The target was an HTH LytTR-type domain-containing protein from Enterococcus, and the sequence used may be only one domain of it. LytTR domains are best known as DNA-binding modules of bacterial transcription regulators. Every structure and every binding outcome discussed here was computed; none was measured, and whether any of these designs really binds is unknown.

Target sequence: MRIKFGIDNHIAQDTVKVTAHSSCEKTWGRIKEAILTTEQTIVVIDAKTNKKVSRLLSDVSSIESKEQMCHVVFTSNERYLLAVRLKIVEKQFTSYGFVRINISTLVNRSFIKAFRSTDNARVEIEMKNGSKFIVNRHYVKKFKEMWV

The site combined several surfaces. Two strands, Lys4 to Asp8 and Lys17 to Ala20, offered backbone edges, with Met1 and Ile3 close by. The helix from Thr27 to Glu39 presented a largely nonpolar face, including Ile31, Ala34 and Ile35, interrupted by Arg30. Around these lay Leu56 to Asp59, the stretch from Ser110 to Ala114, Glu126, Lys128 and Trp147.

The binder was a minibinder of 76 residues, with two strands followed by two helices.

Starting binder sequence: DPVTLIVTFGGFTVELPFPSKNDANIFIKEAKEFVKKMEEEEDEGETEEDKAVELMTFIMKTHRRIVREAKLRAQQ

The two are predicted to dock like this:
């Protein structure tokens, strides 16, 4: 991929402007989603201090339901708590690229490193932080639809 | 002395405002390192679209961080 930089005296206050060649229409939806995710925050609980902290949603790798709480796992492998049911979290963050892969797990599709079908009509995914998950058969269709 | 950095890749153009030329130069250095790492770690089956999404995500996160850090320094 070629990347070019130029510095311009044109001043756009506070504004990031993104434009695309018409040939990029297929990827625009994914690009817009990525941009919107980087601006959204999530308030989570640091279990060590019991303090609420605001973190960027774009840094979340996965959200895992355990023991009546959601565990928010960041790309750094740090873990925080979220006292909201996974179903509600799914509804709130589906538009930001979070995909339900089983009864207990949402993953951020932007941090999927690779995925492949397995012999049992399931999908194995590997996250960029090294975590691995199995997409259960029930969720495979929706998982693949979010990938387009 | 605010500047606007123009970044082009994969048919996209991104205009990034920075508080100073130095902040823009920090971004450029980090972006070059990121692209080099992307090319070294390229996986089989990764599309150009996948790379564009990954790079855009990096750009937006890194711009936000550098601008925030510059504002915090200005408060001291």

In the starting model, binder strand 1 paired through its backbone with target residues Lys4, Gly6 and Asp8, and strand 2 with Lys17 and Thr19. Binder Phe12 sat among Ala20, Cys24, Trp28 and Ile31, while helix 2 lay along the target helix, with Met60 against Val16, Ile35 and Thr38. This design was the first reference, and each variant was compared with the reference of its moment.

The replacement Glu48Lys, at the start of binder helix 2, was predicted to leave binding to the target as it was. Glu48 had made only slight contact with target Met1, and Lys48 did the same. Reversing the charge probably mattered little because no charged partner was engaged. The reference was unchanged.

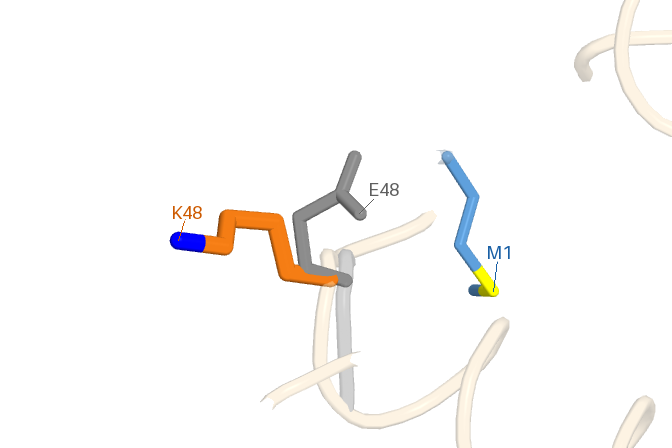
Glu48Lys beside target Met1, with the old side chain in gray, the new one in orange and the target in blue. These views use one predicted model apiece and draw its polar contacts as dashes; some don't hold up in repeat predictions, and the text doesn't count them.

I would call Thr8Glu, in binder strand 1, neutral for predicted binding to the target. Residue 8 was joined to target Lys4 by a hydrogen bond between backbones, and that bond remained with glutamate in place. The new acid formed no salt bridge with Lys4. The side chain's small role here probably explains the result, and Thr8 was kept.

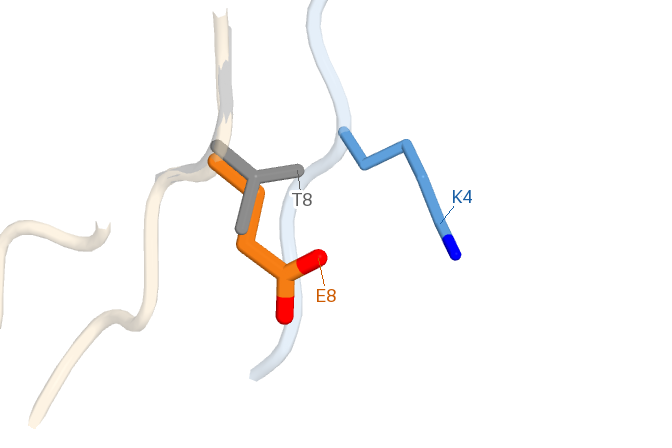
Thr8Glu in binder strand 1, shown with target Lys4.

Introducing Glu49Ile and Glu54Trp together, both in binder helix 2, was predicted to raise binding to the target. Glu49 had touched target Thr27; Ile49 lay against both Thr27 and Arg30. Glu54 had held no lasting contact, whereas Trp54 covered Phe111 and Lys128. Binder Asp43, itself unaltered, also gained a salt bridge with Lys113. The larger nonpolar surface probably helped, although the two replacements could not be credited separately. Both were carried into the new reference.

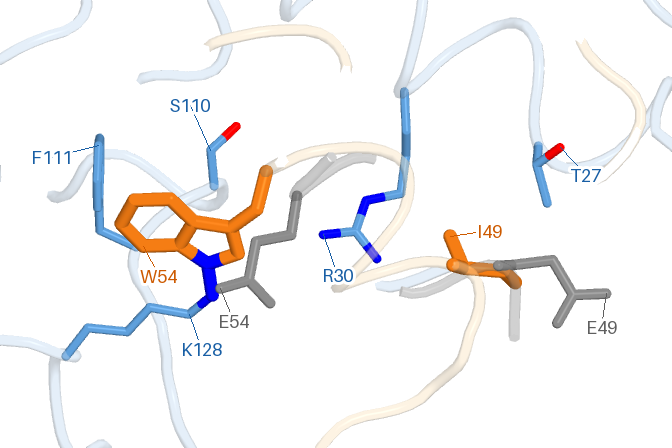
Glu49Ile and Glu54Trp, shown with target Thr27, Arg30, Ser110, Phe111 and Lys128.

The model suggested that Asp50Ser, in binder helix 2, greatly enhanced recognition of the target. Asp50 had formed a salt bridge with target Arg30. Ser50 gave that up and made only light contact with Ile112 and Trp147. The contacts alone did not account for so large a gain; a small, uncharged side chain may simply have suited this spot better than a charged one. Ser50 joined Ile49 and Trp54 in the reference.

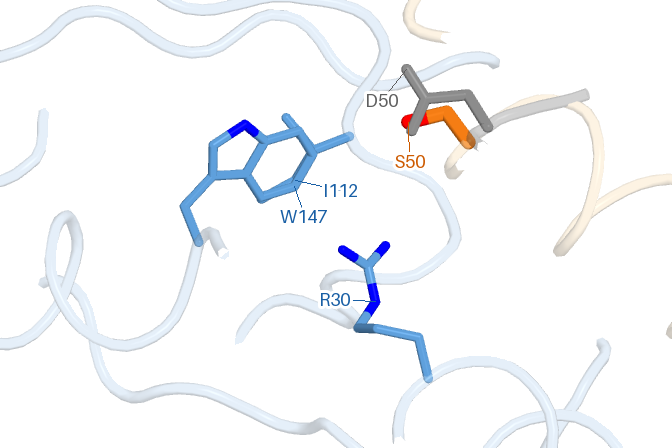
Asp50Ser, shown with target Arg30, Ile112 and Trp147.

For the paired replacements Thr4Arg, in binder strand 1, and Lys21Tyr, in helix 1, the predicted effect on binding was neutral. Residue 4 kept its backbone pairing with target Asp8. The threonine side chain had bonded to the backbone of Ile11; that of Arg4 reached the backbones of Gln13 and Thr15 instead and lay against Ala12. Tyr21 rested on Ile7, as Lys21 had. One set of contacts had apparently been traded for another of similar worth, and neither replacement was kept.

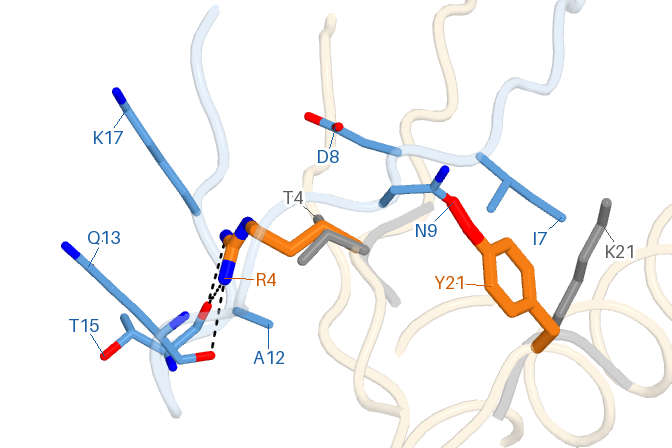
Thr4Arg and Lys21Tyr, shown with target Ile7, Asp8, Asn9, Ala12, Gln13, Thr15 and Lys17.

Under Ala52Leu, in binder helix 2, predicted affinity for the target held steady. Ala52 had only grazed target Met1 and Ile31, while the bulkier Leu52 settled against Met1. The side chain of Ser50 also gained a hydrogen bond to the backbone of Ile112. The contacts did not show why these additions brought no benefit. Ala52 stayed in the reference.

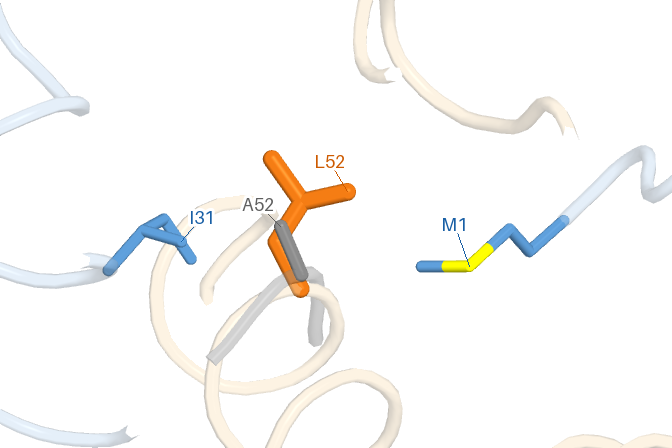
Ala52Leu, shown with target Met1 and Ile31.

Ile49Glu and Trp54Glu, made together in binder helix 2, were predicted to weaken binding to the target. They returned both positions to their starting identities, now alongside Ser50. Glu49 kept contact with Thr27 but lost Arg30. Trp54 had covered Lys128 and bonded to the backbone of Ser110; Glu54 offered a salt bridge with Lys128 instead. That bridge apparently did not make up for the lost nonpolar surface, though the pair was again tested only as a unit. Ile49 and Trp54 were retained.

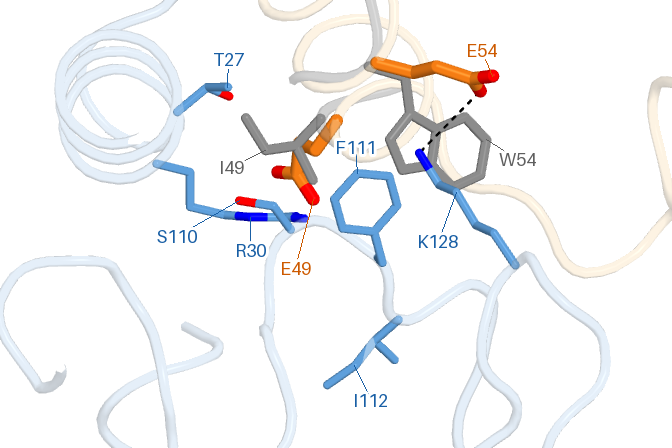
Ile49Glu and Trp54Glu, shown with target Thr27, Arg30, Ser110, Phe111, Ile112 and Lys128.

I would call the combination of Gly11Phe, in the loop between the binder's strands, and Arg64Tyr, late in helix 2, a loser for predicted binding to the target. Phe11 kept the backbone bond to target His21 and added contact with His21 and Cys24. Tyr64, by contrast, lost the hydrogen bonds that Arg64 had made to Thr38. Phenylalanine's bulk in place of glycine may also have been costly, but the two effects were not separated. Neither replacement was adopted.

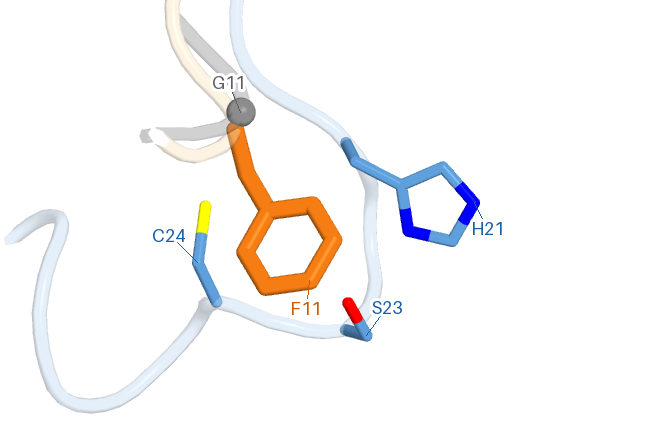
Gly11Phe, shown with target His21, Ser23 and Cys24.

Introducing Thr8Gln in binder strand 1 was predicted to leave binding to the target intact. The backbone bond to Lys4 persisted, as it had with glutamate at this position. A neutral polar side chain and an acidic one thus gave the same outcome, consistent with a contact carried mainly by the backbone. Thr8 remained in the reference.

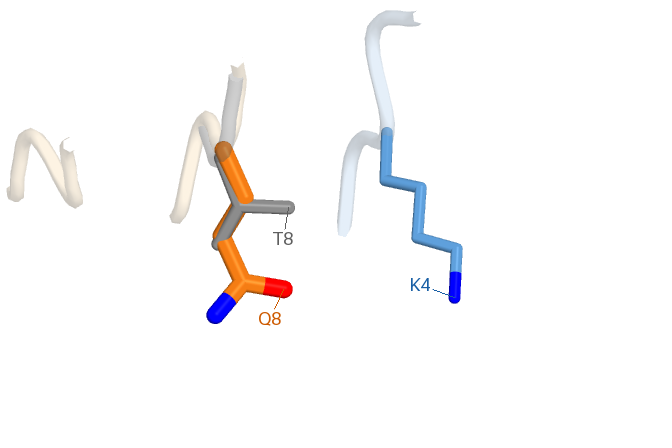
Thr8Gln, shown with target Lys4.

The model suggested that Met60Gln and His63Trp, together in binder helix 2, severely hindered recognition of the target. Met60 had filled the space between Val16, Ile35 and Thr38, whereas Gln60 touched only Thr38. Trp63 did cover Val16, which His63 had merely brushed. Placing a polar side chain against a nonpolar patch probably did much of the harm, but the tryptophan's share was unknown. Met60 and His63 were kept.

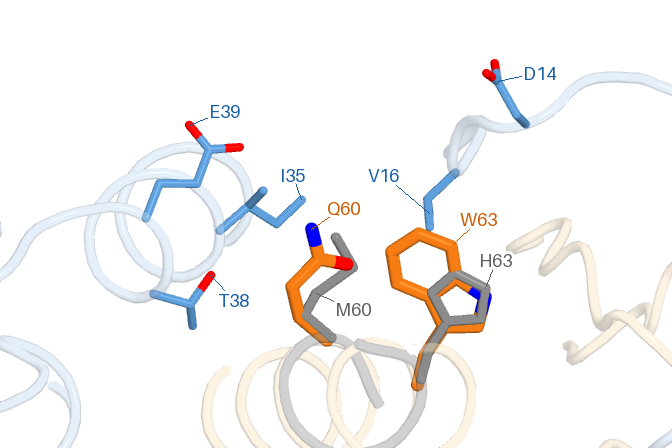
Met60Gln and His63Trp, shown with target Asp14, Val16, Ile35, Thr38 and Glu39.

For Phe9Tyr, in binder strand 1, combined with Lys61Arg, in helix 2, the predicted effect on binding was neutral. Tyr9 stayed against Met1 but lost Ile3. Arg61 preserved the salt bridge with Asp59 and the contacts with Thr38 and Leu56, and added a hydrogen bond to Ser58. Both replacements were conservative, preserving the aromatic ring and the positive charge respectively, which probably explains the small effect. The reference kept Phe9 and Lys61.

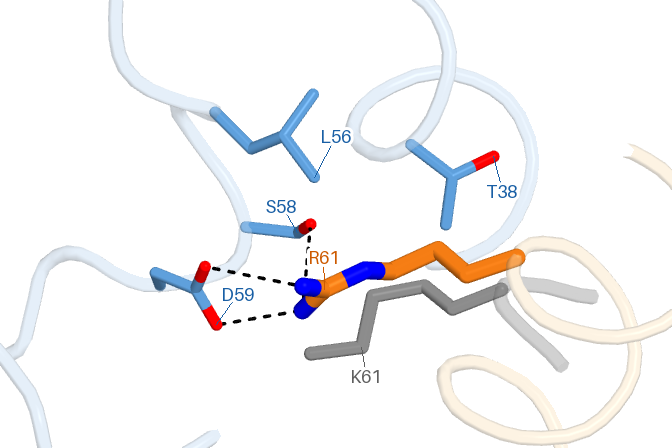
Lys61Arg, shown with target Thr38, Leu56, Ser58 and Asp59.

Under Phe9Lys, in binder strand 1, and Thr13Ser, in strand 2, predicted affinity for the target went down. Lys9 touched Met1 but not Ile3, while Ser13 kept the backbone bond to Thr19. Tyr9 had also lost Ile3 without a predicted penalty, so that loss alone was a poor explanation. Exchanging an aromatic side chain for a charged one was the likelier cause, although Thr13Ser was not tested alone. Both were set aside.

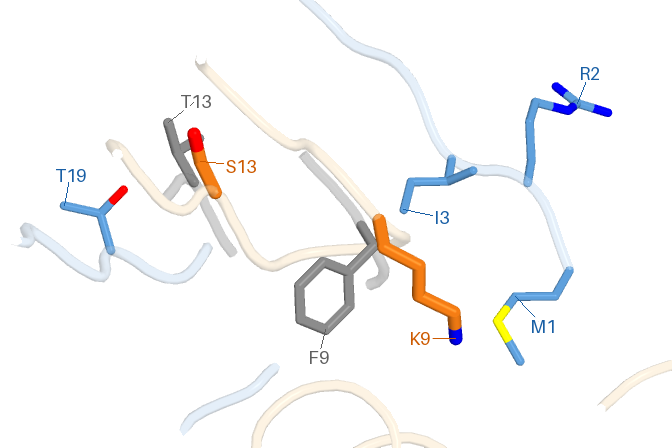
Phe9Lys and Thr13Ser, shown with target Met1, Arg2, Ile3 and Thr19.

Gly45Lys, in the loop before binder helix 2, and Thr57Val, within that helix, were together predicted to strengthen binding to the target. Gly45 had barely reached Lys113, whereas Lys45 formed a salt bridge with Glu126. Thr57 had made marginal contact with Ala34, Thr38 and Ser58; Val57 sat firmly against Ala34 and Thr38. Matched charge at one position and a nonpolar side chain at the other offered a plausible reason, but the gain could not be divided. Lys45 and Val57 entered the reference.

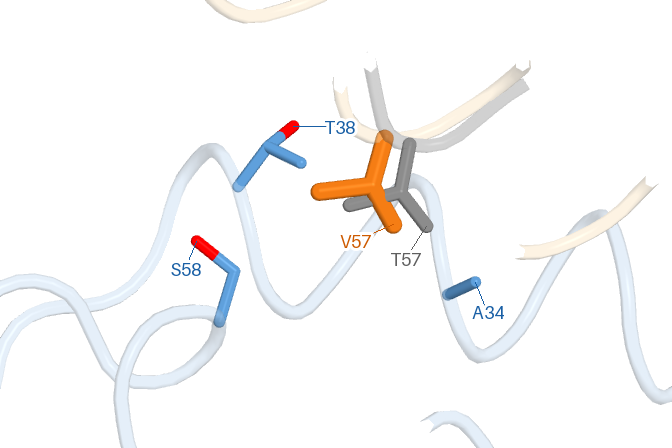
Thr57Val, shown with target Ala34, Thr38 and Ser58.

I would call Met60His with Arg64Thr, both in binder helix 2, a heavy loser for predicted binding to the target. His60 touched Ile35 and Glu39 and bonded to Thr38, but no longer reached Val16. Thr64 lost the bond that the Arg64 side chain had made to the backbone of Thr38. The more polar side chain at position 60 was again a likely contributor, although the pair was not separated. Met60 and Arg64 were retained.

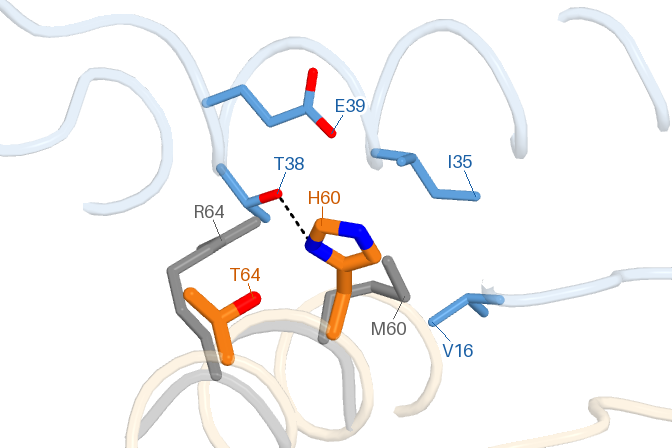
Met60His and Arg64Thr, shown with target Val16, Ile35, Thr38 and Glu39.

Introducing Ser50Asp in binder helix 2 was predicted to lower binding to the target. The aspartate recovered the salt bridge with Arg30, but the hydrogen bonds of Ser50 to Lys128 and to the backbone of Ile112 disappeared. Binder Glu46 also came away from Lys113. The bridge apparently did not repay these losses. As the only replacement in this variant, it supported serine over aspartate here, and Ser50 was kept.

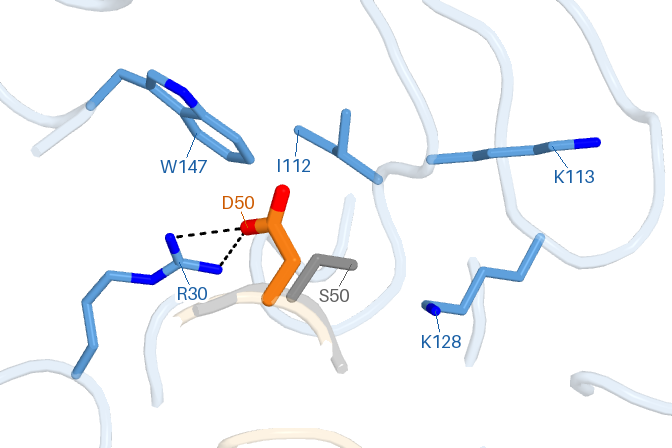
Ser50Asp, shown with target Arg30, Ile112, Lys113, Lys128 and Trp147.

The model suggested that Thr4Lys, in binder strand 1, and Thr13Leu, in strand 2, did not affect recognition of the target. Lys4 gave up the side-chain bond to the backbone of Ile11 but rested on Asp8, and its backbone pairing with Asp8 survived. Leu13 likewise kept its backbone bond to Thr19. Preserved strand pairing probably accounted for the steady result. Both threonines stayed.

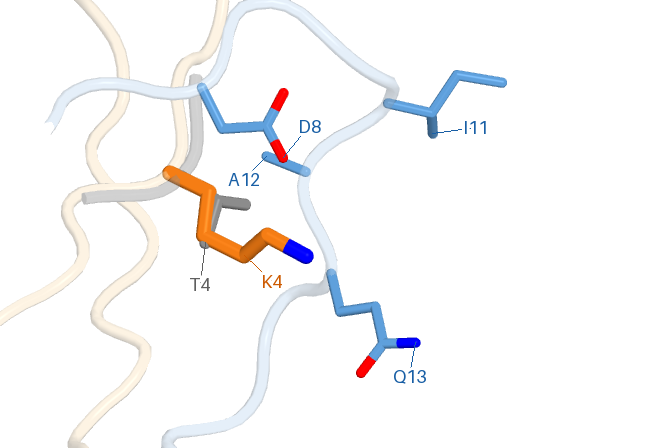
Thr4Lys, shown with target Asp8, Ile11, Ala12 and Gln13.

For Lys21Trp, in binder helix 1, with Ala52Val, in helix 2, the predicted effect on binding was neutral. Trp21 lay on Ile7, as lysine had, and Val52 made the same faint contact with Met1 and Ile31 as Ala52. With the local contacts so little altered, a small effect was unsurprising. Neither replacement was carried forward.

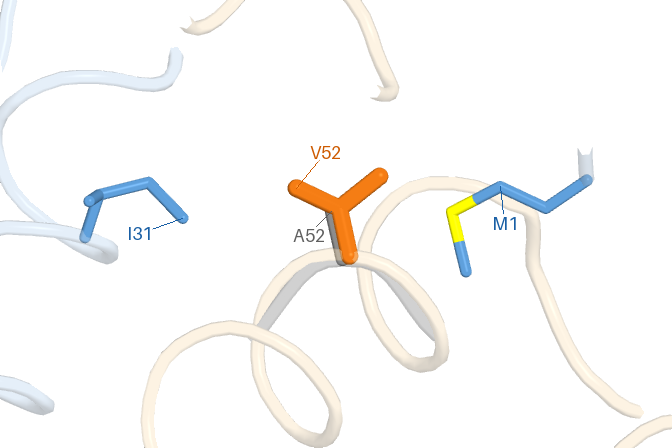
Ala52Val, shown with target Met1 and Ile31.

Under Arg64His, in binder helix 2, predicted affinity for the target held steady. His64 lost the side-chain bond to the backbone of Thr38 and found no lasting partner. Elsewhere Trp54 regained its bond to the backbone of Ser110, while Ser50 lost its bond to that of Ile112. These shifts may have offset one another. Arg64 was kept.

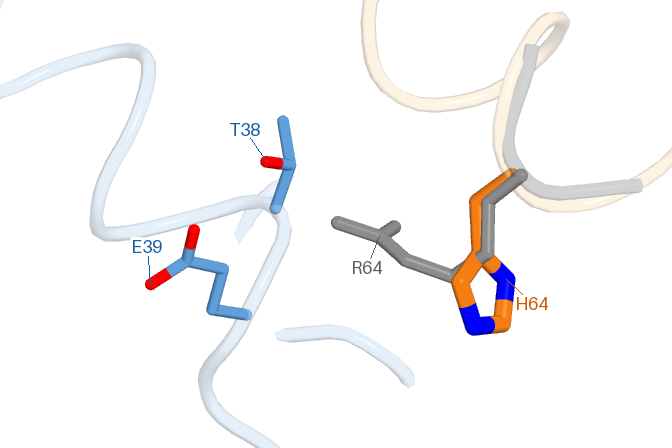
Arg64His, shown with target Thr38 and Glu39.

The best design overall was therefore the reference carrying Gly45Lys, Glu49Ile, Asp50Ser, Glu54Trp and Thr57Val, which was predicted to bind far better than the starting design.

Best binder sequence: DPVTLIVTFGGFTVELPFPSKNDANIFIKEAKEFVKKMEEEEDEKETEISKAVWLMVFIMKTHRRIVREAKLRAQQ

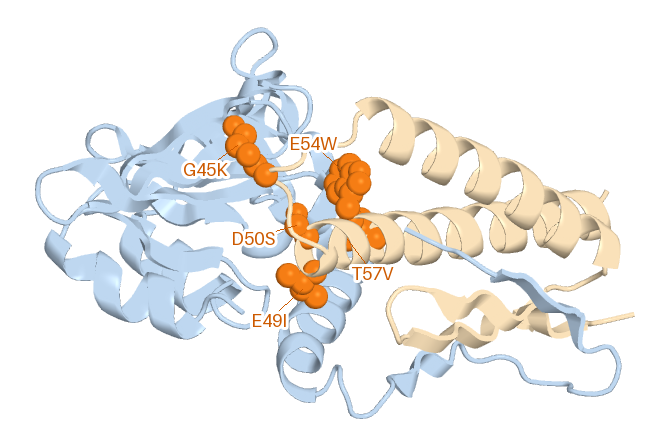
The complete complex, with the target in pale blue, the binder in pale orange and the side chains that differ from the start as orange spheres.

Taken together, the predictions favored a binder that paired its strands with the target's edges and laid a mostly nonpolar helix along Thr27 to Thr38. Position 60 called for methionine against Val16, Ile35 and Thr38; glutamine and histidine there both accompanied severe losses, though each came with a second replacement. Isoleucine at 49 and tryptophan at 54 were favored over glutamates as a pair, and valine at 57 was favored alongside lysine at 45, which faced Glu126.

Position 50 gave the clearest lesson. Serine was preferred to aspartate in both directions, each time as a lone replacement, so a visible salt bridge with Arg30 was no guarantee of better predicted binding. At position 9 an aromatic side chain appeared safer than lysine, with the doubt that Thr13Ser accompanied the latter.

Other positions were tolerant. Position 8 accepted glutamate or glutamine, and positions 4 and 21 accepted the larger side chains tried, probably because the main contacts persisted. Position 52 gained nothing from added bulk, and Arg64 could become histidine without a predicted cost. The predictions thus advised against polar side chains at position 60, against aspartate at position 50, and against filling the loop at Gly11 without first testing that change alone.